A binder for this site on lactoylglutathione lyase, from the Terrabacteria group, has to meet a chemically mixed surface. Aromatic and aliphatic side chains lie among acidic, basic and neutral polar ones, mostly on helices, and any polar group that gives up its water needs a new partner. The binder here is a helical miniprotein of 68 residues. All complex structures are predicted, and every effect on binding is computed from them rather than measured.

Target sequence: MSAVNTPAFQTGHIGINVTNIEKSKQFYQSVFGFTVSWEADEPGHCAFLSDGQKLILTLWEQSEGTFAKDRPGLHHLSFRVNSIEDVRFFENKLKLLDANLLYQGIVPHGEGQDSGGIFFTDPDGIRLEIYSPVRASEYPAPVASAPTCGFF

Starting binder sequence: SRRAAFDRSVNVIRRAKDPEFRENASILEERWGDEAIKLSDELLDDFFAAMRAEDALEALRKFLERYQ

Backbone model:
């Protein structure tokens, strides 16, 4: 419930810088099934990625190098799915693509927590998560006393 | 569409390092790759269940045997 006088809002879309937009489009389309809803070849080539209903992610070819985890900015980007089986679907795709998976399987967000998922990176090292809110508690936590997302 | 999701998954399987997965992708394309072929909901449900399995390779083998 929103407070009186505060309008309701939702997260819109996320913009990220990439070094090779064709490689990044291929990755995000292959893994998530996004479609390119709009693309421009202007300086700083960009592509808008949709899930078929709304704009989710925008890619901007405006950077060099790799993701910097030791400077202010994005810590990671998380996508919620409905079930542990859905997480496994994405895990299997990522393994087939030989993507950079941080852990060897599904991990809970903390020891005994019901939510959890998989942690990986995109072609530029941008840190990504796909998780289920339920049924991860049976998997071992990678660090028994600390939140899993803190160990990217 | 469900057909597009099937095609995308086959493309992912084709890119696998494991040659058995790539062979399975070739079989999937040979049998159902033509867009004119109508894929039943039962076939698609079973295919996506295989993609969710703990052992996707074994599940995909069983899927291919069932839907020859």
């Amino acid at each position: 419930m929103s407070a009186v006088n505060t309008p309701a809002f939702q997260t819109g879309h996320i913009g990220i810088n990439v070094t090779n937009i064709e490689k990044s489009k291929q990755f995000y389309q292959s893994v998530f099934g996004f479609t390119v809803s709009w693309e421009a070849d202007e300086p700083g080539h960009c592509a808008f990625l949709s899930d078929g209903q709304k704009l989710i992610l925008t890619l901007w070819e405006q950077s060099e190098g790799t993701f910097a985890k030791d400077r202010p900015g994005l810590h990671h980007l998380s996508f919620r799915v409905n079930s542990i089986e859905d997480v496994r679907f994405f895990e299997n795709k990522l393994k087939l693509l030989d993507a950079n998976l941080l852990y060897q399987g599904i991990v809970p967000h903390g020891e005994g927590q019901d939510s959890g998922g998989i942690f990986f990176t995109d072609p530029d090292g941008i840190r990504l998560e796909i998780y289920s809110p339920v049924r991860a508690s049976e998997y071992p936590a990678p660090v028994a006393s600390a939140p899993t997302c803190g160990f990217f | 569409s469900r057909r597009a999701a099937f095609d995308r998954s086959v493309n992912v399987i084709r890119r696998a390092k494991d040659p058995e997965f790539r062979e399975n992708a070739s079989i999937l394309e040979e049998r159902w790759g033509d867009e004119a072929i109508k894929l039943s909901d039962e076939l698609l449900d079973d295919f996506f269940a295989a993609m969710r399995a703990e052992d996707a390779l074994e599940a995909l083998r069983k899927f291919l045997e069932r839907y020859q």

The first design carries Arg8→His, in binder helix 1, and is expected to be a much weaker binder than the start. Arginine rests against Gly33 in a target loop, whereas histidine leaves the binder without a reliable placement. A short, rigid ring may fit poorly where a flexible chain lay. The start remains the working design, the best so far and the basis for the next edit.

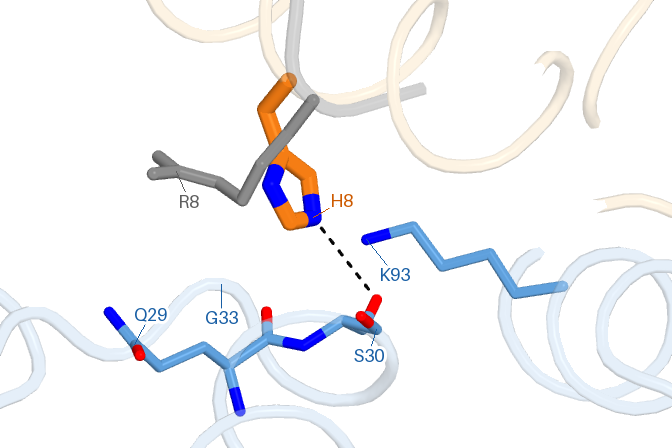
Arg8→His near target Gln29, Ser30, Gly33 and Lys93, with the old side chain gray, the new one orange and target residues blue. In every panel, a dashed line is a polar contact in that particular model; some don't hold up in repeat predictions, and the text doesn't count them.

Phe48→Tyr, in helix 3, also gives a much weaker predicted binder. Phenylalanine lies against target Phe89, and with tyrosine the pose becomes uncertain. The only addition is a hydroxyl, which may be costly to shield from water beside a nonpolar ring.

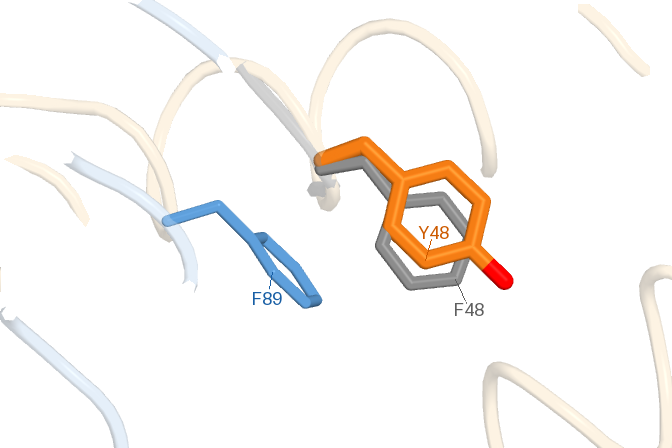
Phe48→Tyr beside target Phe89.

With Glu54→Lys, in the loop after helix 3, binding is expected to be far weaker. Glutamate forms a salt bridge with target Arg88, and no dependable complex emerges once its charge is reversed. Repulsion between two positive side chains is the likely cause, and glutamate stays.

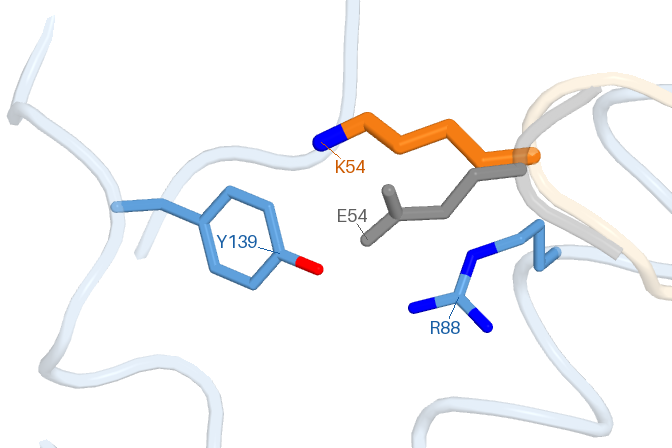
Glu54→Lys laid onto the earlier design's pose, with target Arg88 and Tyr139.

Ala16→Arg, in the loop after helix 1, is expected to make a much weaker binder. The alanine methyl group touches target Leu96. Arginine brings bulk and charge to this small nonpolar contact, which may explain why the design has no trustworthy pose.

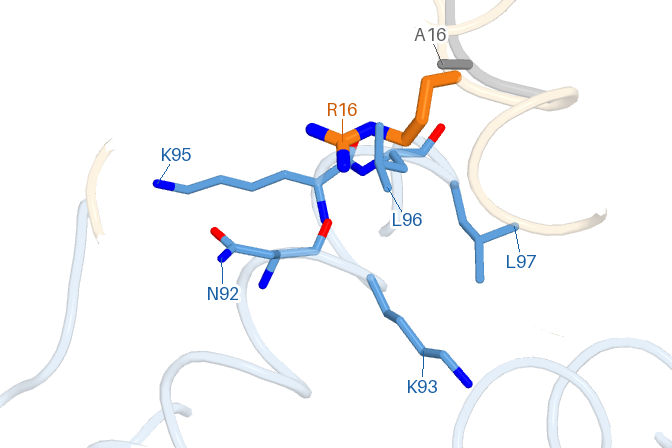
Ala16→Arg laid onto the earlier design's pose, near target Lys95, Leu96 and Leu97.

Arg8→Tyr likewise weakens predicted binding greatly. The arginine contact with target Gly33 gives way to an uncertain arrangement of the two proteins. Taken with histidine, this suggests that aromatic rings suit this part of helix 1 poorly. The working design is still the start.

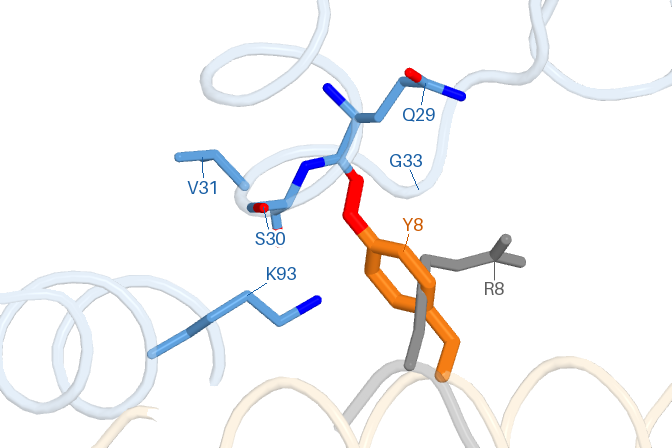
Arg8→Tyr with target Gln29, Ser30, Val31, Gly33 and Lys93.

The design with Arg15→Gln, in helix 1, is expected to be a much stronger binder. Arginine hydrogen-bonds to target Ser30 and leans on Leu97. Glutamine keeps only the Leu97 contact, and binder Ala16 loses its touch on target Leu96. These losses do not explain the gain, although a shorter, neutral side chain may be easier to accommodate beside leucine. Gln15 enters the working design.

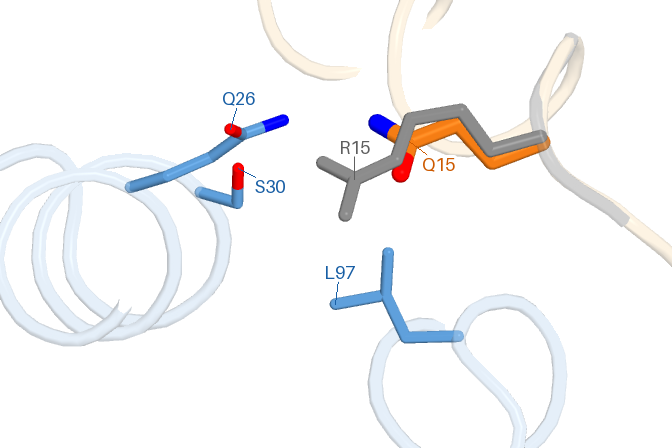
Arg15→Gln with target Gln26, Ser30 and Leu97.

Met51→Leu, in helix 3, yields a far weaker predicted binder than this new working design. Methionine contacts target Phe89 while its backbone hydrogen-bonds to Asn92, but the leucine design cannot be placed with confidence. Both side chains are hydrophobic, so shape probably matters: unbranched methionine can bend around a ring in ways that leucine cannot.

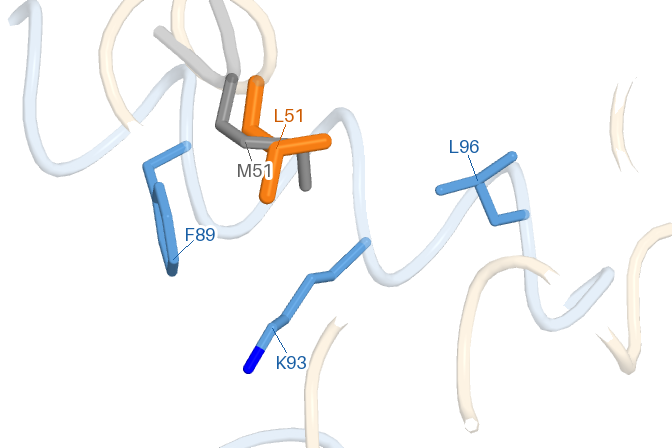
Met51→Leu with target Phe89, Lys93 and Leu96.

A much weaker binder is also expected from Val12→Leu, in helix 1. Valine nestles among target Ser30, Lys93, Leu96 and Leu97, bridging two helical stretches. Leucine gives no settled pose, suggesting that this space has little room for a longer side chain. Valine is retained.

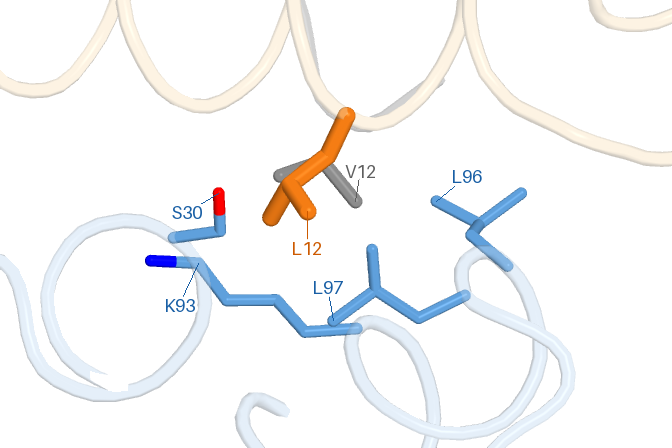
Val12→Leu among target Ser30, Lys93, Leu96 and Leu97.

Arg8→Asn is expected to produce a stronger binder. In place of the arginine contact with target Gly33, asparagine makes hydrogen bonds to the target's Gln29 backbone and to Lys93. Its compact amide can both donate and accept, and the edit also removes a positive charge near that lysine. Either feature could help, and Asn8 is carried forward alongside Gln15.

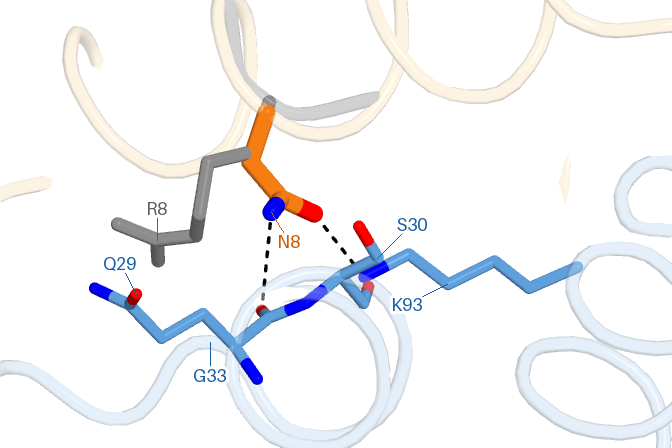
Arg8→Asn with target Gln29, Ser30, Gly33 and Lys93.

With Ala16→Leu, predicted binding falls sharply. In the working design this loop alanine again touches target Leu96, whereas leucine leaves the complex poorly defined. Since a nonpolar replacement fares badly just as arginine does, size is a likelier common problem than charge.

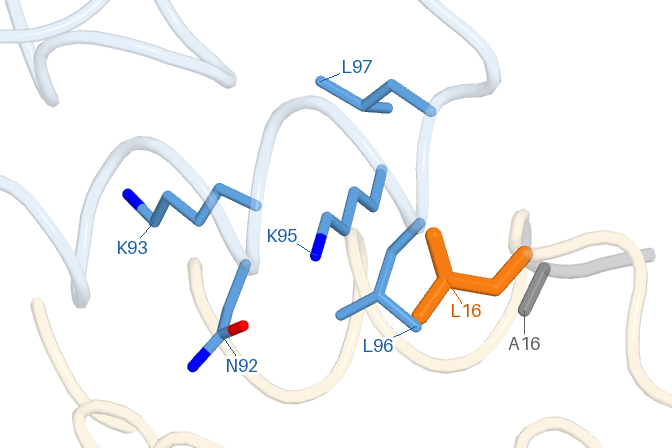
Ala16→Leu laid onto the earlier design's pose, near target Lys95, Leu96 and Leu97.

Arg52→Trp, in helix 3, is expected to give a far weaker binder. Arginine lies against target Glu85 and Phe89, a pairing that suits its charged tip and hydrocarbon stem. The broad, rigid indole presumably cannot serve both roles, and no reliable pose results. Arginine stays.

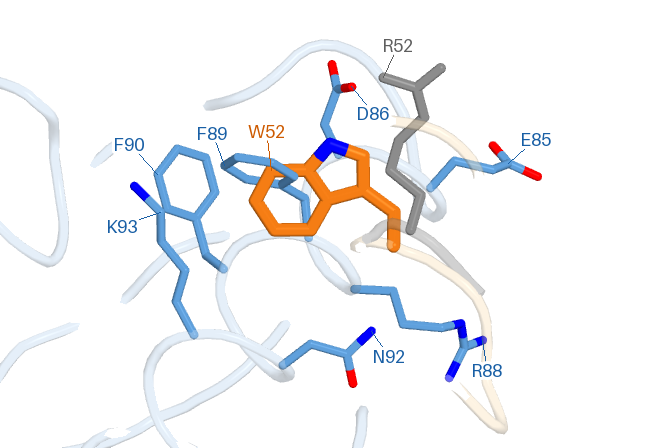
Arg52→Trp laid onto the earlier design's pose, near target Glu85, Asp86, Arg88 and Phe89.

Leu60→Met, in helix 4, leaves expected binding about the same. Neither side chain makes a lasting contact with the target. Elsewhere, binder Phe48 regains a contact with target Phe89 that the working design lacks, but this brings no clear benefit, and the edit is not kept.

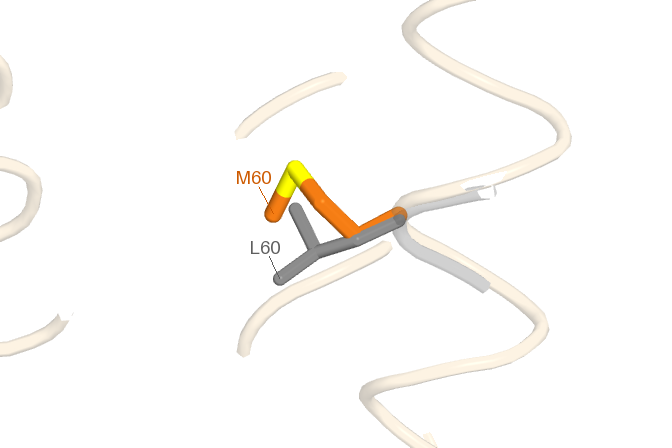
Leu60→Met, with no target residue close enough to be drawn.

The design with Ala56→Leu, also in helix 4, is expected to be a stronger binder. Alanine only grazes target Asn92, while leucine reaches far enough to settle against both Asn92 and Leu96. The added carbons probably cover nonpolar surface that alanine leaves open. The same substitution thus has opposite effects at binder positions 16 and 56, plausibly because the available room differs. Leu56 joins the working design.

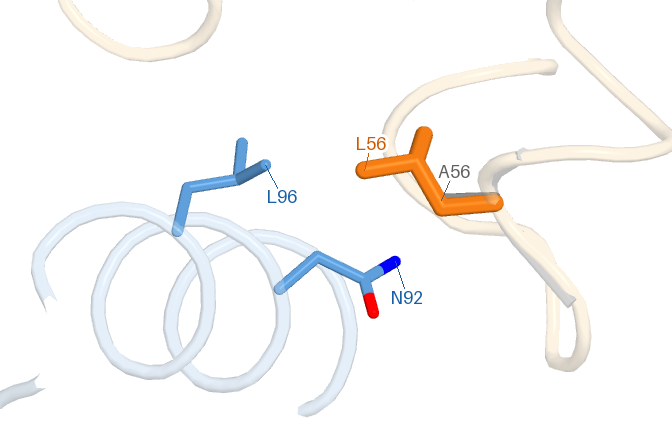
Ala56→Leu beside target Asn92 and Leu96.

Ser9→Val, in helix 1, makes little difference to predicted binding. Serine brushes target Phe89 and Lys93, and valine makes fuller contact with Phe89. An extra hydrophobic contact evidently need not improve the interface as a whole, and serine is retained.

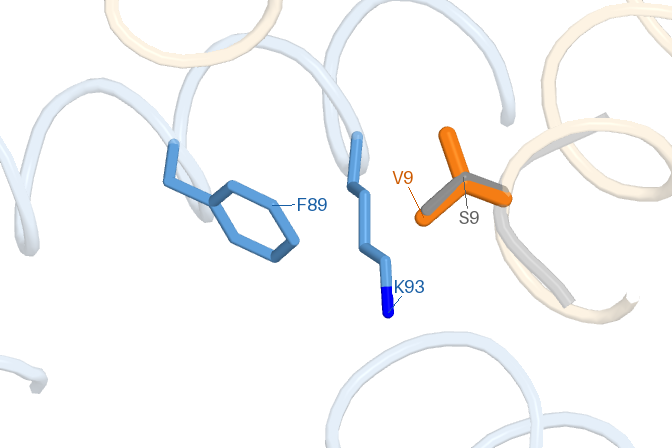
Ser9→Val with target Phe89 and Lys93.

Lys17→Leu, in the loop after helix 1, is expected to give a binder of similar strength. Lysine touches target Asp98 and forms a salt bridge with it, while leucine keeps the contact without the charge pairing. A salt bridge between loops may be worth little when water competes for both partners. The edit is set aside.

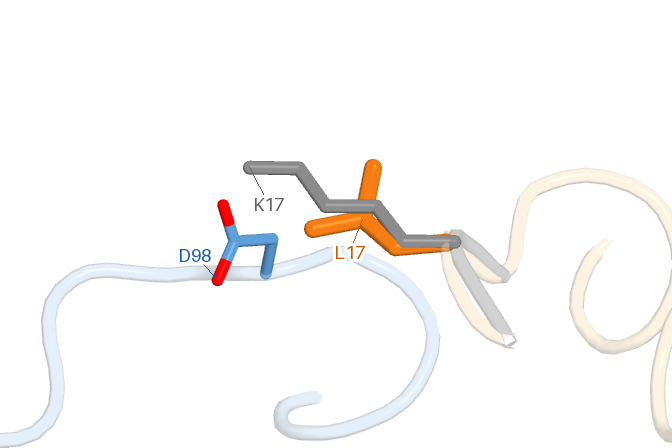
Lys17→Leu beside target Asp98.

Predicted binding is also essentially unchanged by Phe21→Ser, in helix 2. The ring rests on target Leu96, which serine scarcely reaches. Binder Val12, Ala16 and Leu56 also contact that leucine in the working design, perhaps making the ring dispensable. With nothing gained, Phe21 stays.

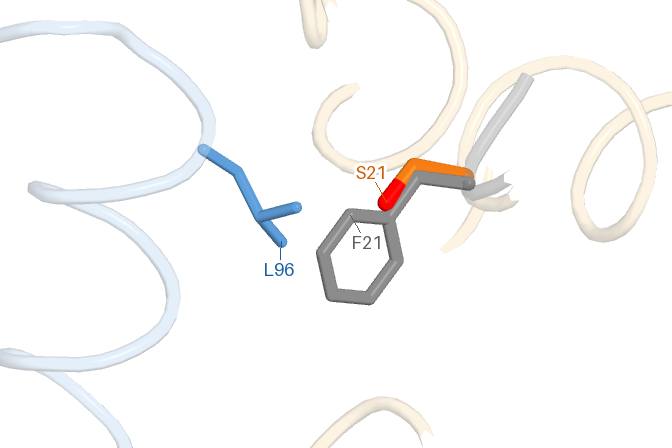
Phe21→Ser beside target Leu96.

With Glu54→Asp, the design is expected to bind about as well as before. Aspartate is shorter by one methylene but preserves both the contact and the salt bridge with target Arg88. Set beside the lysine result, this suggests that charge matters more than length here. The working design keeps glutamate.

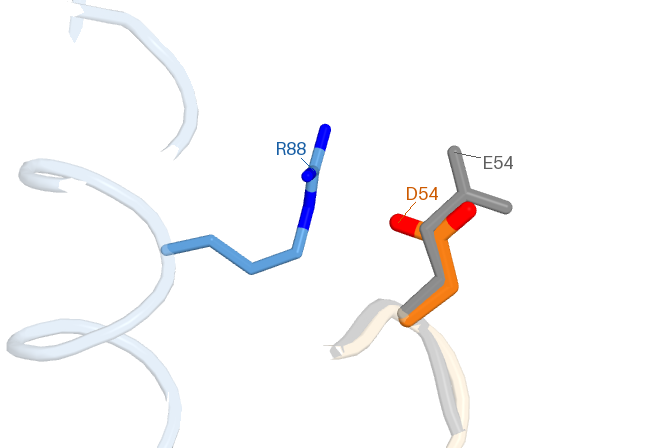
Glu54→Asp beside target Arg88.

Val12→Met is expected to make a much weaker binder. Methionine still meets target Ser30, Lys93 and Leu97 but misses Leu96, and binder Gln15 loses its contact with target Leu97. As with leucine, a longer side chain seems to disturb the close seating of helix 1, even when it is flexible.

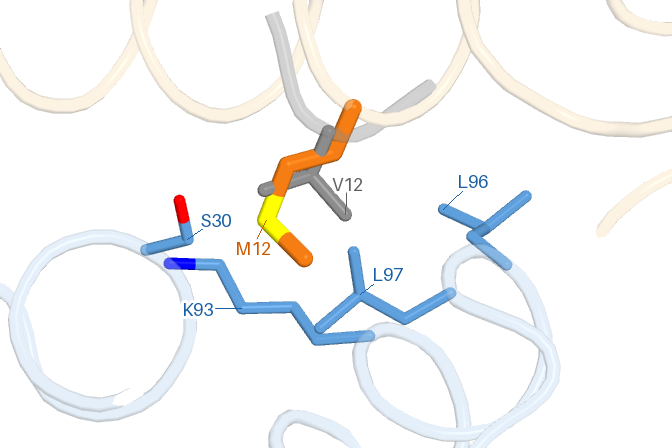
Val12→Met among target Ser30, Lys93, Leu96 and Leu97.

Asn8→Ile gives a predicted binder of about equal strength. The hydrogen bonds to the target's Gln29 backbone and Lys93 are replaced by a contact with Ser30, so those bonds appear not to be essential. Asparagine and isoleucine are both uncharged, fairly compact and nonaromatic, which may be what this position needs, although histidine and tyrosine are tested only in the starting background. Asn8 is retained.

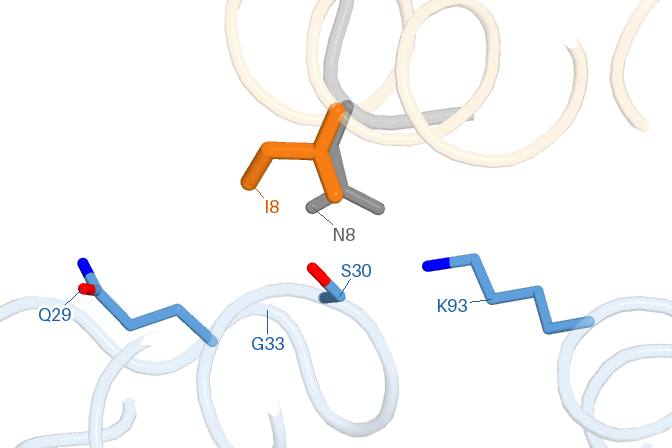
Asn8→Ile with target Gln29, Ser30, Gly33 and Lys93.

The best design of the series combines Arg15→Gln, Arg8→Asn and Ala56→Leu. It is expected to be a much stronger binder than the start, and its interface is predicted with confidence.

Final binder sequence: SRRAAFDNSVNVIRQAKDPEFRENASILEERWGDEAIKLSDELLDDFFAAMRAEDLLEALRKFLERYQ

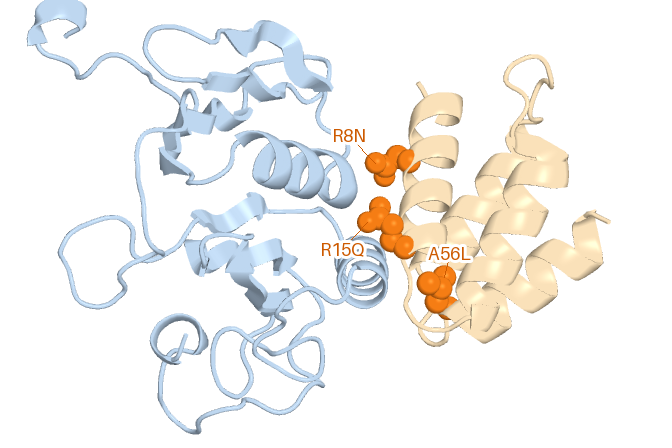
The whole final complex, with the target pale blue, the binder pale orange and the side chains that differ from the start as orange spheres.

For this target, the predictions favor closely fitted nonpolar contacts around its Phe89, Leu96 and Leu97. On the binder, that means a short, branched valine at 12, a small alanine at 16, a flexible methionine at 51 and a leucine at 56 that reaches target Asn92 and Leu96. Around these, they favor a compact, uncharged side chain at binder position 8, glutamine over arginine at 15, arginine at 52 beside target Glu85 and Asp86, and an acidic residue at 54 facing target Arg88. Binder positions 9, 17, 21 and 60 tolerate the replacements tried. The changes to avoid, by these predictions, are longer side chains at 12 or 16, aromatic rings at 8, tyrosine for phenylalanine at 48, leucine at 51, tryptophan at 52 and a positive charge at 54.